User: The target is 6-carboxy-5,6,7,8-tetrahydropterin synthase from Bacteroidota.

Target sequence: MIQITRRETFNAAHRLFNPKWSEEKNYEVFGPCSKVHGHNWELFVTVIGEVAEDTGFVVDLKALSRTMREEVISKVDHTYLNEDVAFLAGKLPTTENFAIAIWDILKPAIKQKHGVDLYKIKLTETANHYVEYFGH

Starting binder sequence: GESKMERLKRELAKYIRKSFKENGKTYKDQFGYFMEFANENLGFDNPDEEEAEYIEELLVFFKELYKKLKAEQ

The two are predicted to dock like this:
Amino acid sequence: MIQITRRETFNAAHRLFNPKWSEEKNYEVFGPCSKVHGHNWELFVTVIGEVAEDTGFVVDLKALSRTMREEVISKVDHTYLNEDVAFLAGKLPTTENFAIAIWDILKPAIKQKHGVDLYKIKLTETANHYVEYFGH
Amino acid sequence: GESKMERLKRELAKYIRKSFKENGKTYKDQFGYFMEFANENLGFDNPDEEEAEYIEELLVFFKELYKKLKAEQ
Repeated sequence: MIQITRRETFNAAHRLFNPKWSEEKNYEVFGPCSKVHGHNWELFVTVIGEVAEDTGFVVDLKALSRTMREEVISKVDHTYLNEDVAFLAGKLPTTENFAIAIWDILKPAIKQKHGVDLYKIKLTETANHYVEYFGH
Repeated sequence: GESKMERLKRELAKYIRKSFKENGKTYKDQFGYFMEFANENLGFDNPDEEEAEYIEELLVFFKELYKKLKAEQ
């Protein structure tokens, strides 16, 4: 089995703000991240499968890119995650919750469209802050 | 005189009105221009405490401005 990874980028704003807490408590817990700010995010999708004898591919990377863009990137690029993204509604848009939501969308789509399994996603918020999620 | 916050609102409004007239009119198109403005003027990817307060007030202002522009269309 071979793992293969595709990277896509997008720009989005968010804040880490629990609406059940005061502004003061949110700042105590999240610090400056409780205020609106934006990132150039990176989404890495790793799929796992066998190399097909007739093509030499595990997956067509352009087709995988289209799935990532249609299912996720088109919905989050140039948005305020806290308010503008339906699949994040009701969730604090931490990198962790964002990654879990993306996984839940991409796993069935990748299996259906490409016949391979989603192995991992990596969601990079900044160069020094990223989440890797394996579905469990 | 004009406070820094008042100047930022005036400058953002000028930029957004121009972009709305000349470019894509969807909320997402114009939110992209808001983010670009905040990046150029306020360190949007890592704002200090003062910048964060300006950004939050500008976001409220932007959303009101966008609603007005859509209603006038």

Expert: Every structure and binding effect discussed here is a computational prediction, not a measurement.

User: The first design combines D45->N and I55->A. Binder loop residue D45 grazes target G38 and H39, while I55, in helix 3, rests against target V36. Does it gain or lose affinity compared with the start?

Expert: It gains predicted affinity and becomes the running best. N45 also brushes target N40, while A55 only skims V36. Binder K28 gains a backbone hydrogen bond to target H78, and binder E53 a salt bridge to target K35. Removing a charge or trimming bulk may help, but neither substitution can be credited alone.

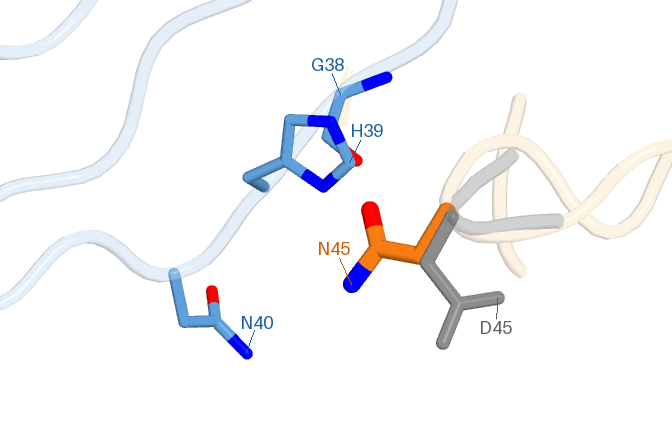
D45->N near target G38, H39 and N40, with the old side chain gray, the new one orange and target residues blue. Dashes in these pictures mark polar contacts in a single prediction; some don't hold up in repeat predictions, and the text doesn't count them.

User: E56, in binder helix 3, forms a salt bridge with target R15, lies against K35 and V36, and hydrogen-bonds to the V36 backbone. Is the E56->L variant a stronger binder than the running best?

Expert: No, it is predicted to be weaker. L56 keeps only the V36 contact, and binder M35 leaves target H78. A bulky, greasy side chain probably sits poorly among these charged and backbone groups.

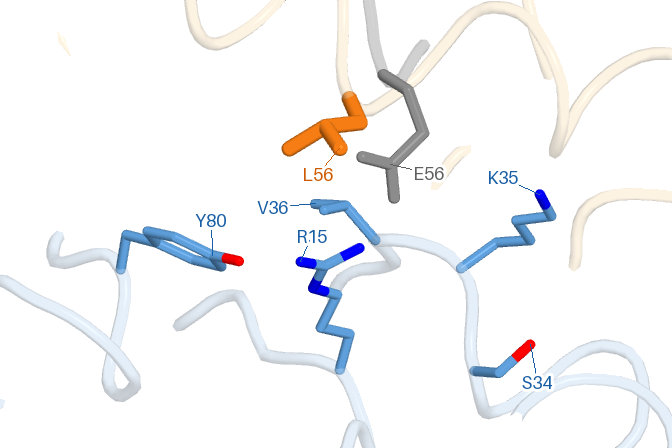
E56->L with target R15, K35 and V36.

User: K28, in binder helix 2, hydrogen-bonds to the backbone of target S74 and, through its own backbone, to H78. E49, in helix 3, grazes target Y27. Is binding diminished with K28->S and E49->I?

Expert: Yes, predicted binding is diminished. S28 keeps the H78 bond but loses S74, and I49 has no lasting target contact. Binder M35 and E53 also lose target H78 and K35, respectively. Serine may be too short, though either substitution could be responsible.

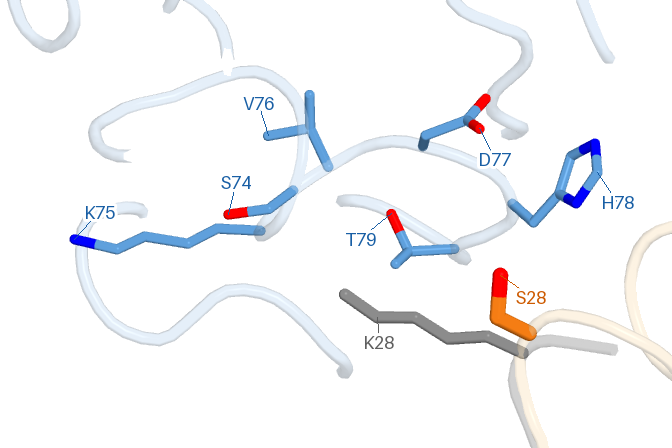
K28->S beside target S74, D77 and H78.

User: Binder A55 only skims target V36. Would A55->D strengthen the grip?

Expert: No, it greatly weakens the modelled grip, and the binder can no longer be placed reliably on the target. The likely cost is a charge stripped of water beside a nonpolar valine.

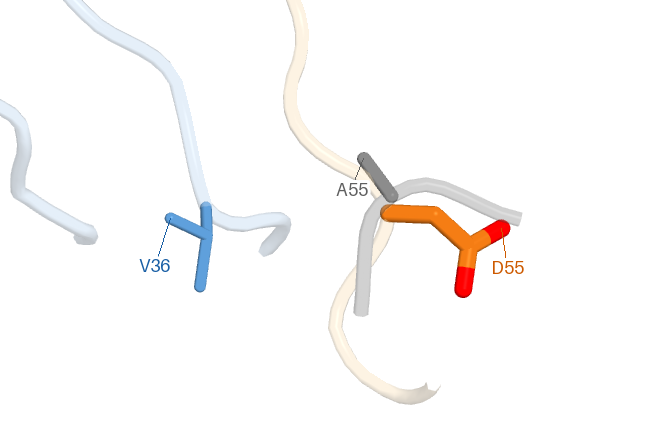
A55->D with target V36.

User: Next come K28->R and D29->E in binder helix 2. K28 has its bonds to target S74 and H78, while D29 has no lasting target contact. Does this design gain or lose affinity?

Expert: Neither; predicted affinity is about conserved, and the running best stays. R28 hydrogen-bonds to the backbones of target S74 and D77 and leans on T79, but loses the H78 bond. E29 stays clear of the target, and binder K63 loses a salt bridge to target D84. The gains and losses may cancel.

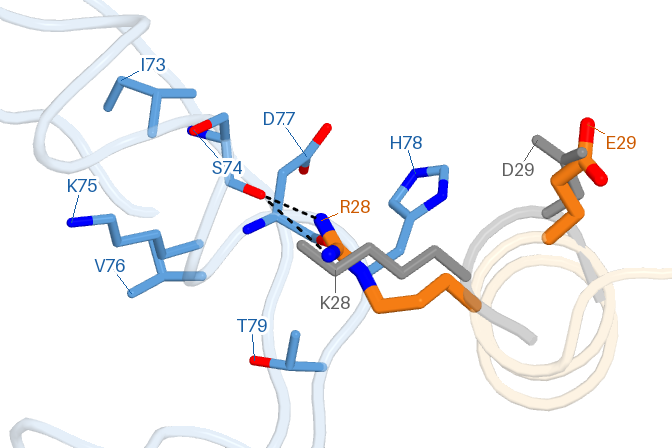
K28->R and D29->E near target S74, D77, H78 and T79.

User: Binder loop residue F44 nestles against target A13, V36, H37 and G38, with a backbone-to-backbone hydrogen bond to G38. Binder E49 grazes target Y27. Does F44->L with E49->D make a stronger binder?

Expert: No, a much weaker one is predicted. L44 retains only the H37 contact and the G38 bond. D49 hydrogen-bonds to target Y27 and binder K28 to the target D77 backbone, but binder K28 and M35 lose target H78, and binder F31 loses target A13. Leucine probably underfills the ring's site, though the two substitutions are not separated here.

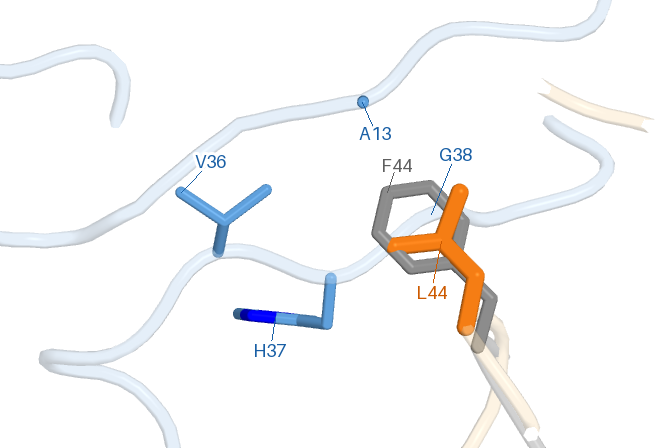
F44->L with target A13, V36, H37 and G38.

User: Binder N45 lightly touches target G38, H39 and N40. Is binding diminished in the N45->H variant?

Expert: No, predicted binding is enhanced, and this becomes the running best. H45 settles against G38 and H39. Its flat, polar ring likely covers this stretch of strand better than the smaller amide does.

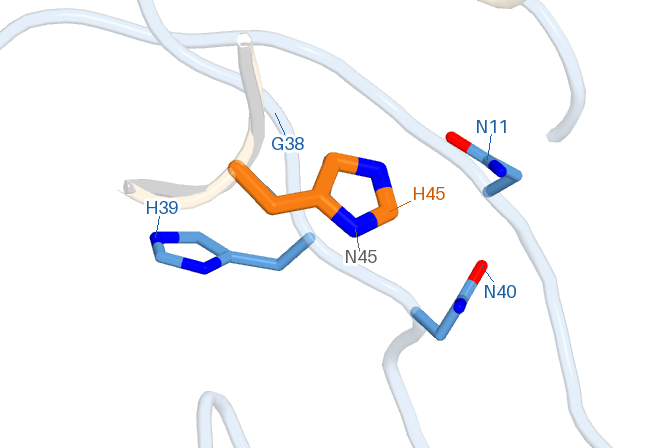
N45->H beside target G38, H39 and N40.

User: Binder E56 still pairs with target R15 and contacts K35 and V36. Would E56->R strengthen the grip?

Expert: No, the predicted grip is far weaker. R56 still touches V36 and finds a salt bridge with target E23, while binder K28 gains a bond to the target D77 backbone. But R56 puts a positive charge near R15, and that repulsion probably outweighs the gains.

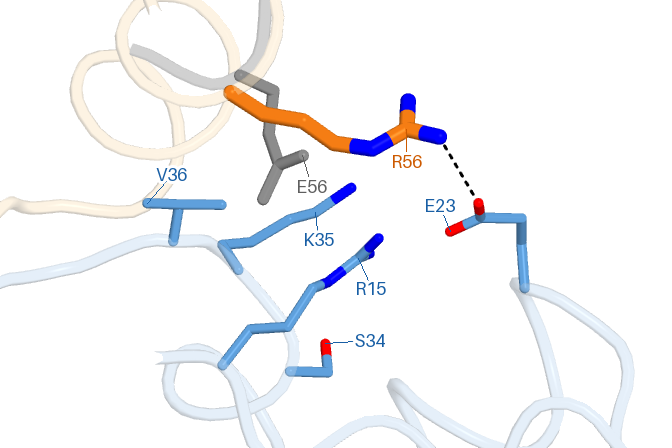
E56->R with target R15, E23, K35 and V36.

User: Binder K28 hydrogen-bonds to target S74 and H78. Does K28->Q gain or lose affinity compared with the running best?

Expert: It gains predicted affinity and is the new running best. Q28 keeps both bonds, adds one to the target D77 backbone, and lies against H78 and T79. A neutral amide that can both donate and accept hydrogen bonds seems well matched to this exposed backbone.

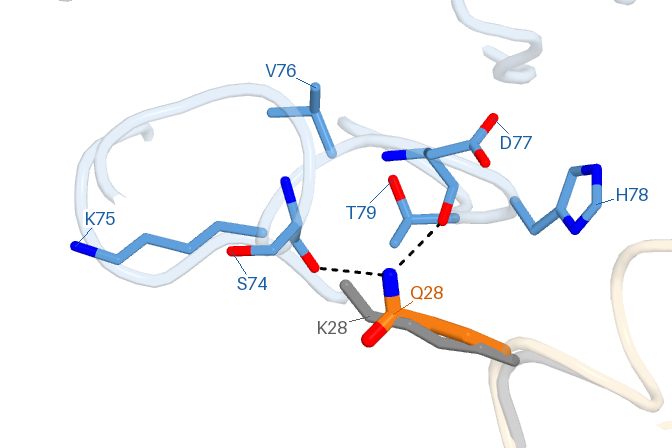
Close-up of K28->Q with target S74, D77, H78 and T79.

User: A38, in binder helix 2, has no lasting target contact. Is the A38->L variant a stronger binder?

Expert: No, it is predicted to be weaker. L38 makes no stable target contact either, while binder M35 loses target H78 and binder L59 loses target V36. The added bulk may disturb the binder's own packing, but the contacts leave the cause unclear.

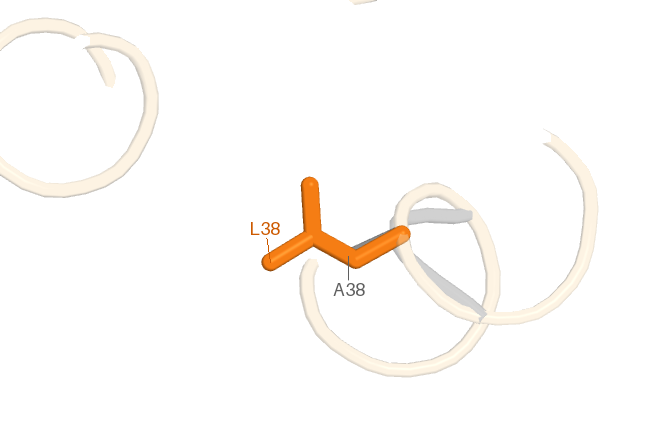
A38->L, with no target residue close enough to be drawn.

User: F31, in binder helix 2, sits against target A13, H78, T79 and Y80. Is binding diminished by F31->H?

Expert: Yes, predicted binding falls sharply. H31 keeps H78 and T79 and hydrogen-bonds to the H78 backbone, but gives up A13 and Y80. Binder M35 shifts from target H78 to A13, binder Q28 loses its H78 bond, and binder L59 leaves target V36. The site appears to need a larger, more hydrophobic ring.

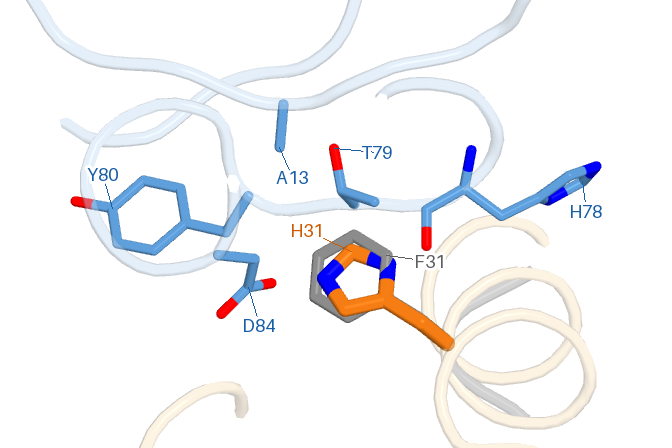
F31->H with target A13, H78, T79 and Y80.

User: E53, in binder helix 3, forms a salt bridge with target K35. Would E53->Q strengthen the grip?

Expert: No, predicted binding stays roughly where it was, so the substitution is not kept. Q53 merely brushes K35. The salt bridge seems to add little, perhaps because water competes for both charges.

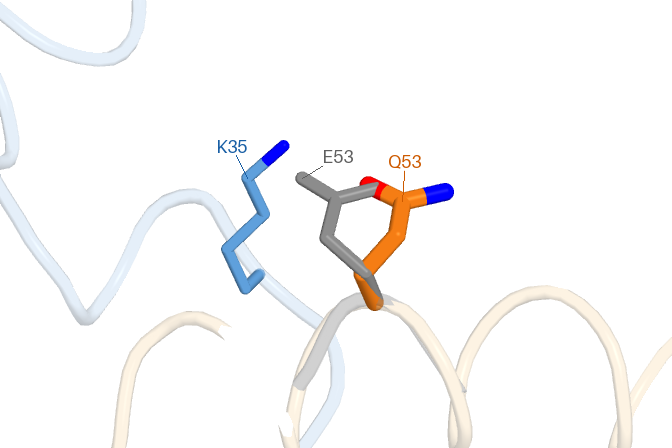
E53->Q beside target K35.

User: Binder A55 still has just its light touch on target V36. Does A55->F gain or lose affinity?

Expert: It loses a great deal of predicted affinity. F55 presses against V36, but binder F44 loses that same residue, binder H45 loses target G38, and binder Q28 loses its bond to target H78. The ring probably crowds F44 and shifts the interface.

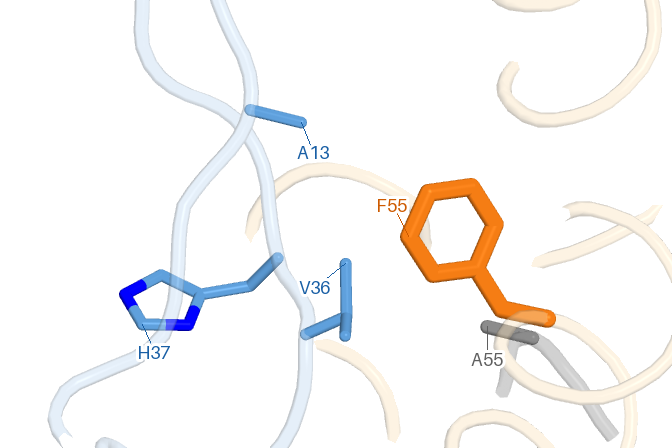
A55->F with target A13, V36 and H37.

User: Consider E56->G, at the binder glutamate that engages target R15, K35 and V36. Is this variant stronger than the running best?

Expert: No, it is predicted to be about equivalent, and is not carried forward. G56 only grazes V36, and binder M35 and L59 lose target H78 and V36, respectively. The glutamate's contacts therefore look dispensable, which suggests that leucine and arginine hurt mainly through what they introduce.

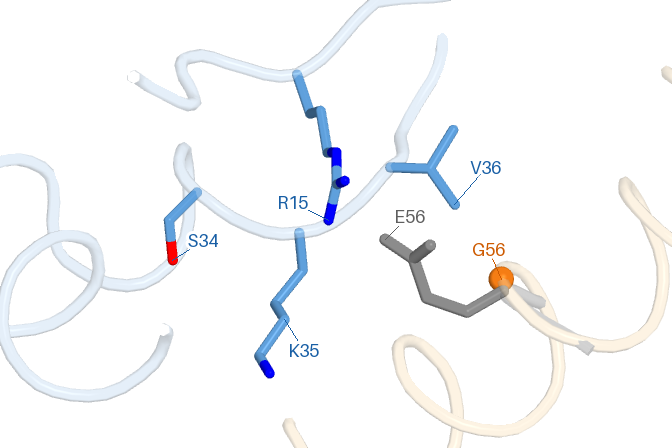
E56->G with target R15, K35 and V36.

User: Binder H45 rests against target G38 and H39. Is binding diminished in the H45->A variant?

Expert: Yes, it is diminished in the prediction. A45 makes only glancing contact with target H37, G38 and H39, and binder M35 and L59 again lose target H78 and V36. A methyl group likely covers too little of the strand.

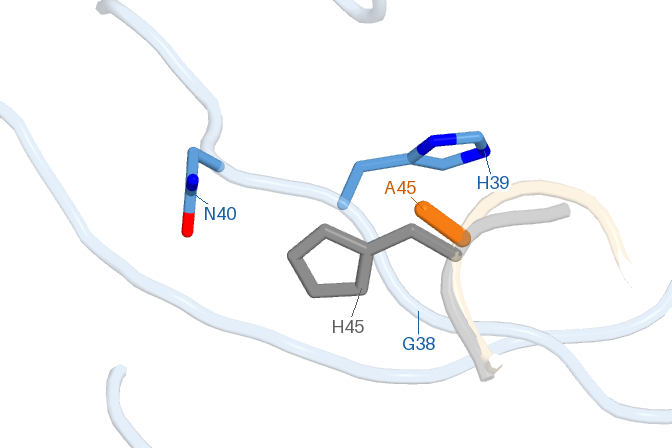
H45->A beside target G38, H39 and N40.

User: Binder F44 contacts target A13, V36, H37 and G38, and bonds to the G38 backbone. Would F44->T strengthen the grip?

Expert: No, it severely weakens the predicted grip. T44 just brushes H37 and G38, and the backbone bond is gone. Binder H45 loses target G38, binder Q28 loses its bond to target H78, and binder M35 moves from H78 to A13. This single substitution suggests that the large ring anchors the loop.

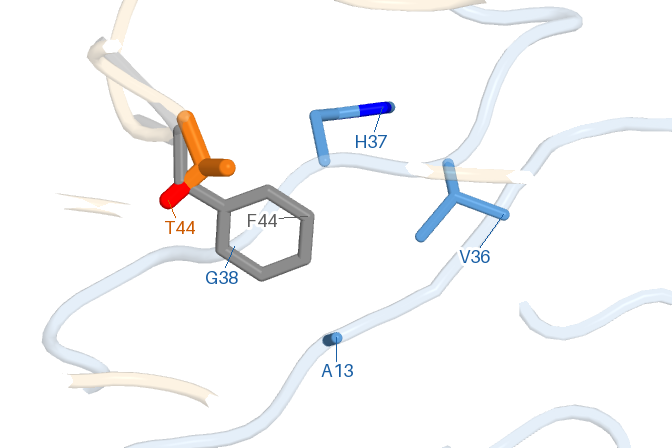
F44->T with target A13, V36, H37 and G38.

User: Binder E53 pairs with target K35. Does E53->D gain or lose affinity?

Expert: Neither; computed affinity is essentially conserved, and the running best stands. D53 keeps the salt bridge, though binder L59 loses target V36. As with glutamine, the position seems tolerant.

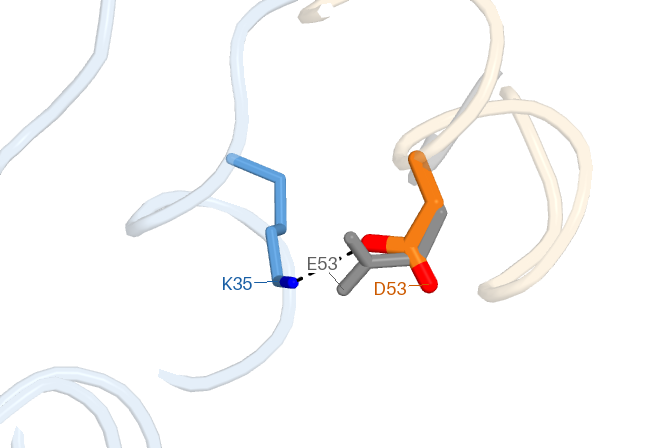
E53->D beside target K35.

User: Which design is best overall?

Expert: The one carrying K28->Q, D45->H (by way of asparagine) and I55->A. It is predicted to bind far better than the start, with a confidently modelled interface.

Final binder sequence: GESKMERLKRELAKYIRKSFKENGKTYQDQFGYFMEFANENLGFHNPDEEEAEYAEELLVFFKELYKKLKAEQ

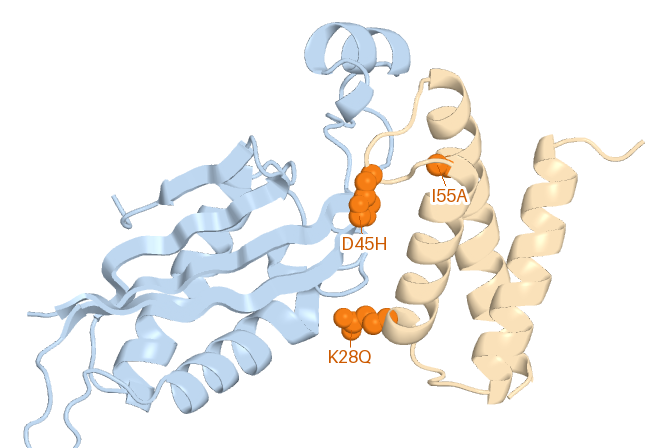
The final complex, with the target pale blue, the binder pale orange and side chains that differ from the start as orange spheres.

User: What does this target want from a binder?

Expert: The predictions favor two large hydrophobic rings on the binder: F31 against target A13, H78, T79 and Y80, and F44 against target A13 and V36 through G38. Around them, they favor glutamine at 28 for hydrogen bonds to the target's S74, D77 and H78, histidine at 45 against target G38 and H39, and a small alanine at 55 beside target V36.

Binder Y27, M35, P47, A52, L59 and K63 also contact the target, but their importance is untested. The salt bridges from binder E53 and E56 appear optional.

The predictions disfavor smaller or more polar replacements for either phenylalanine, alanine at 45, aspartate or phenylalanine at 55, leucine at 38 or 56, and especially arginine at 56, close to the target's positively charged R15.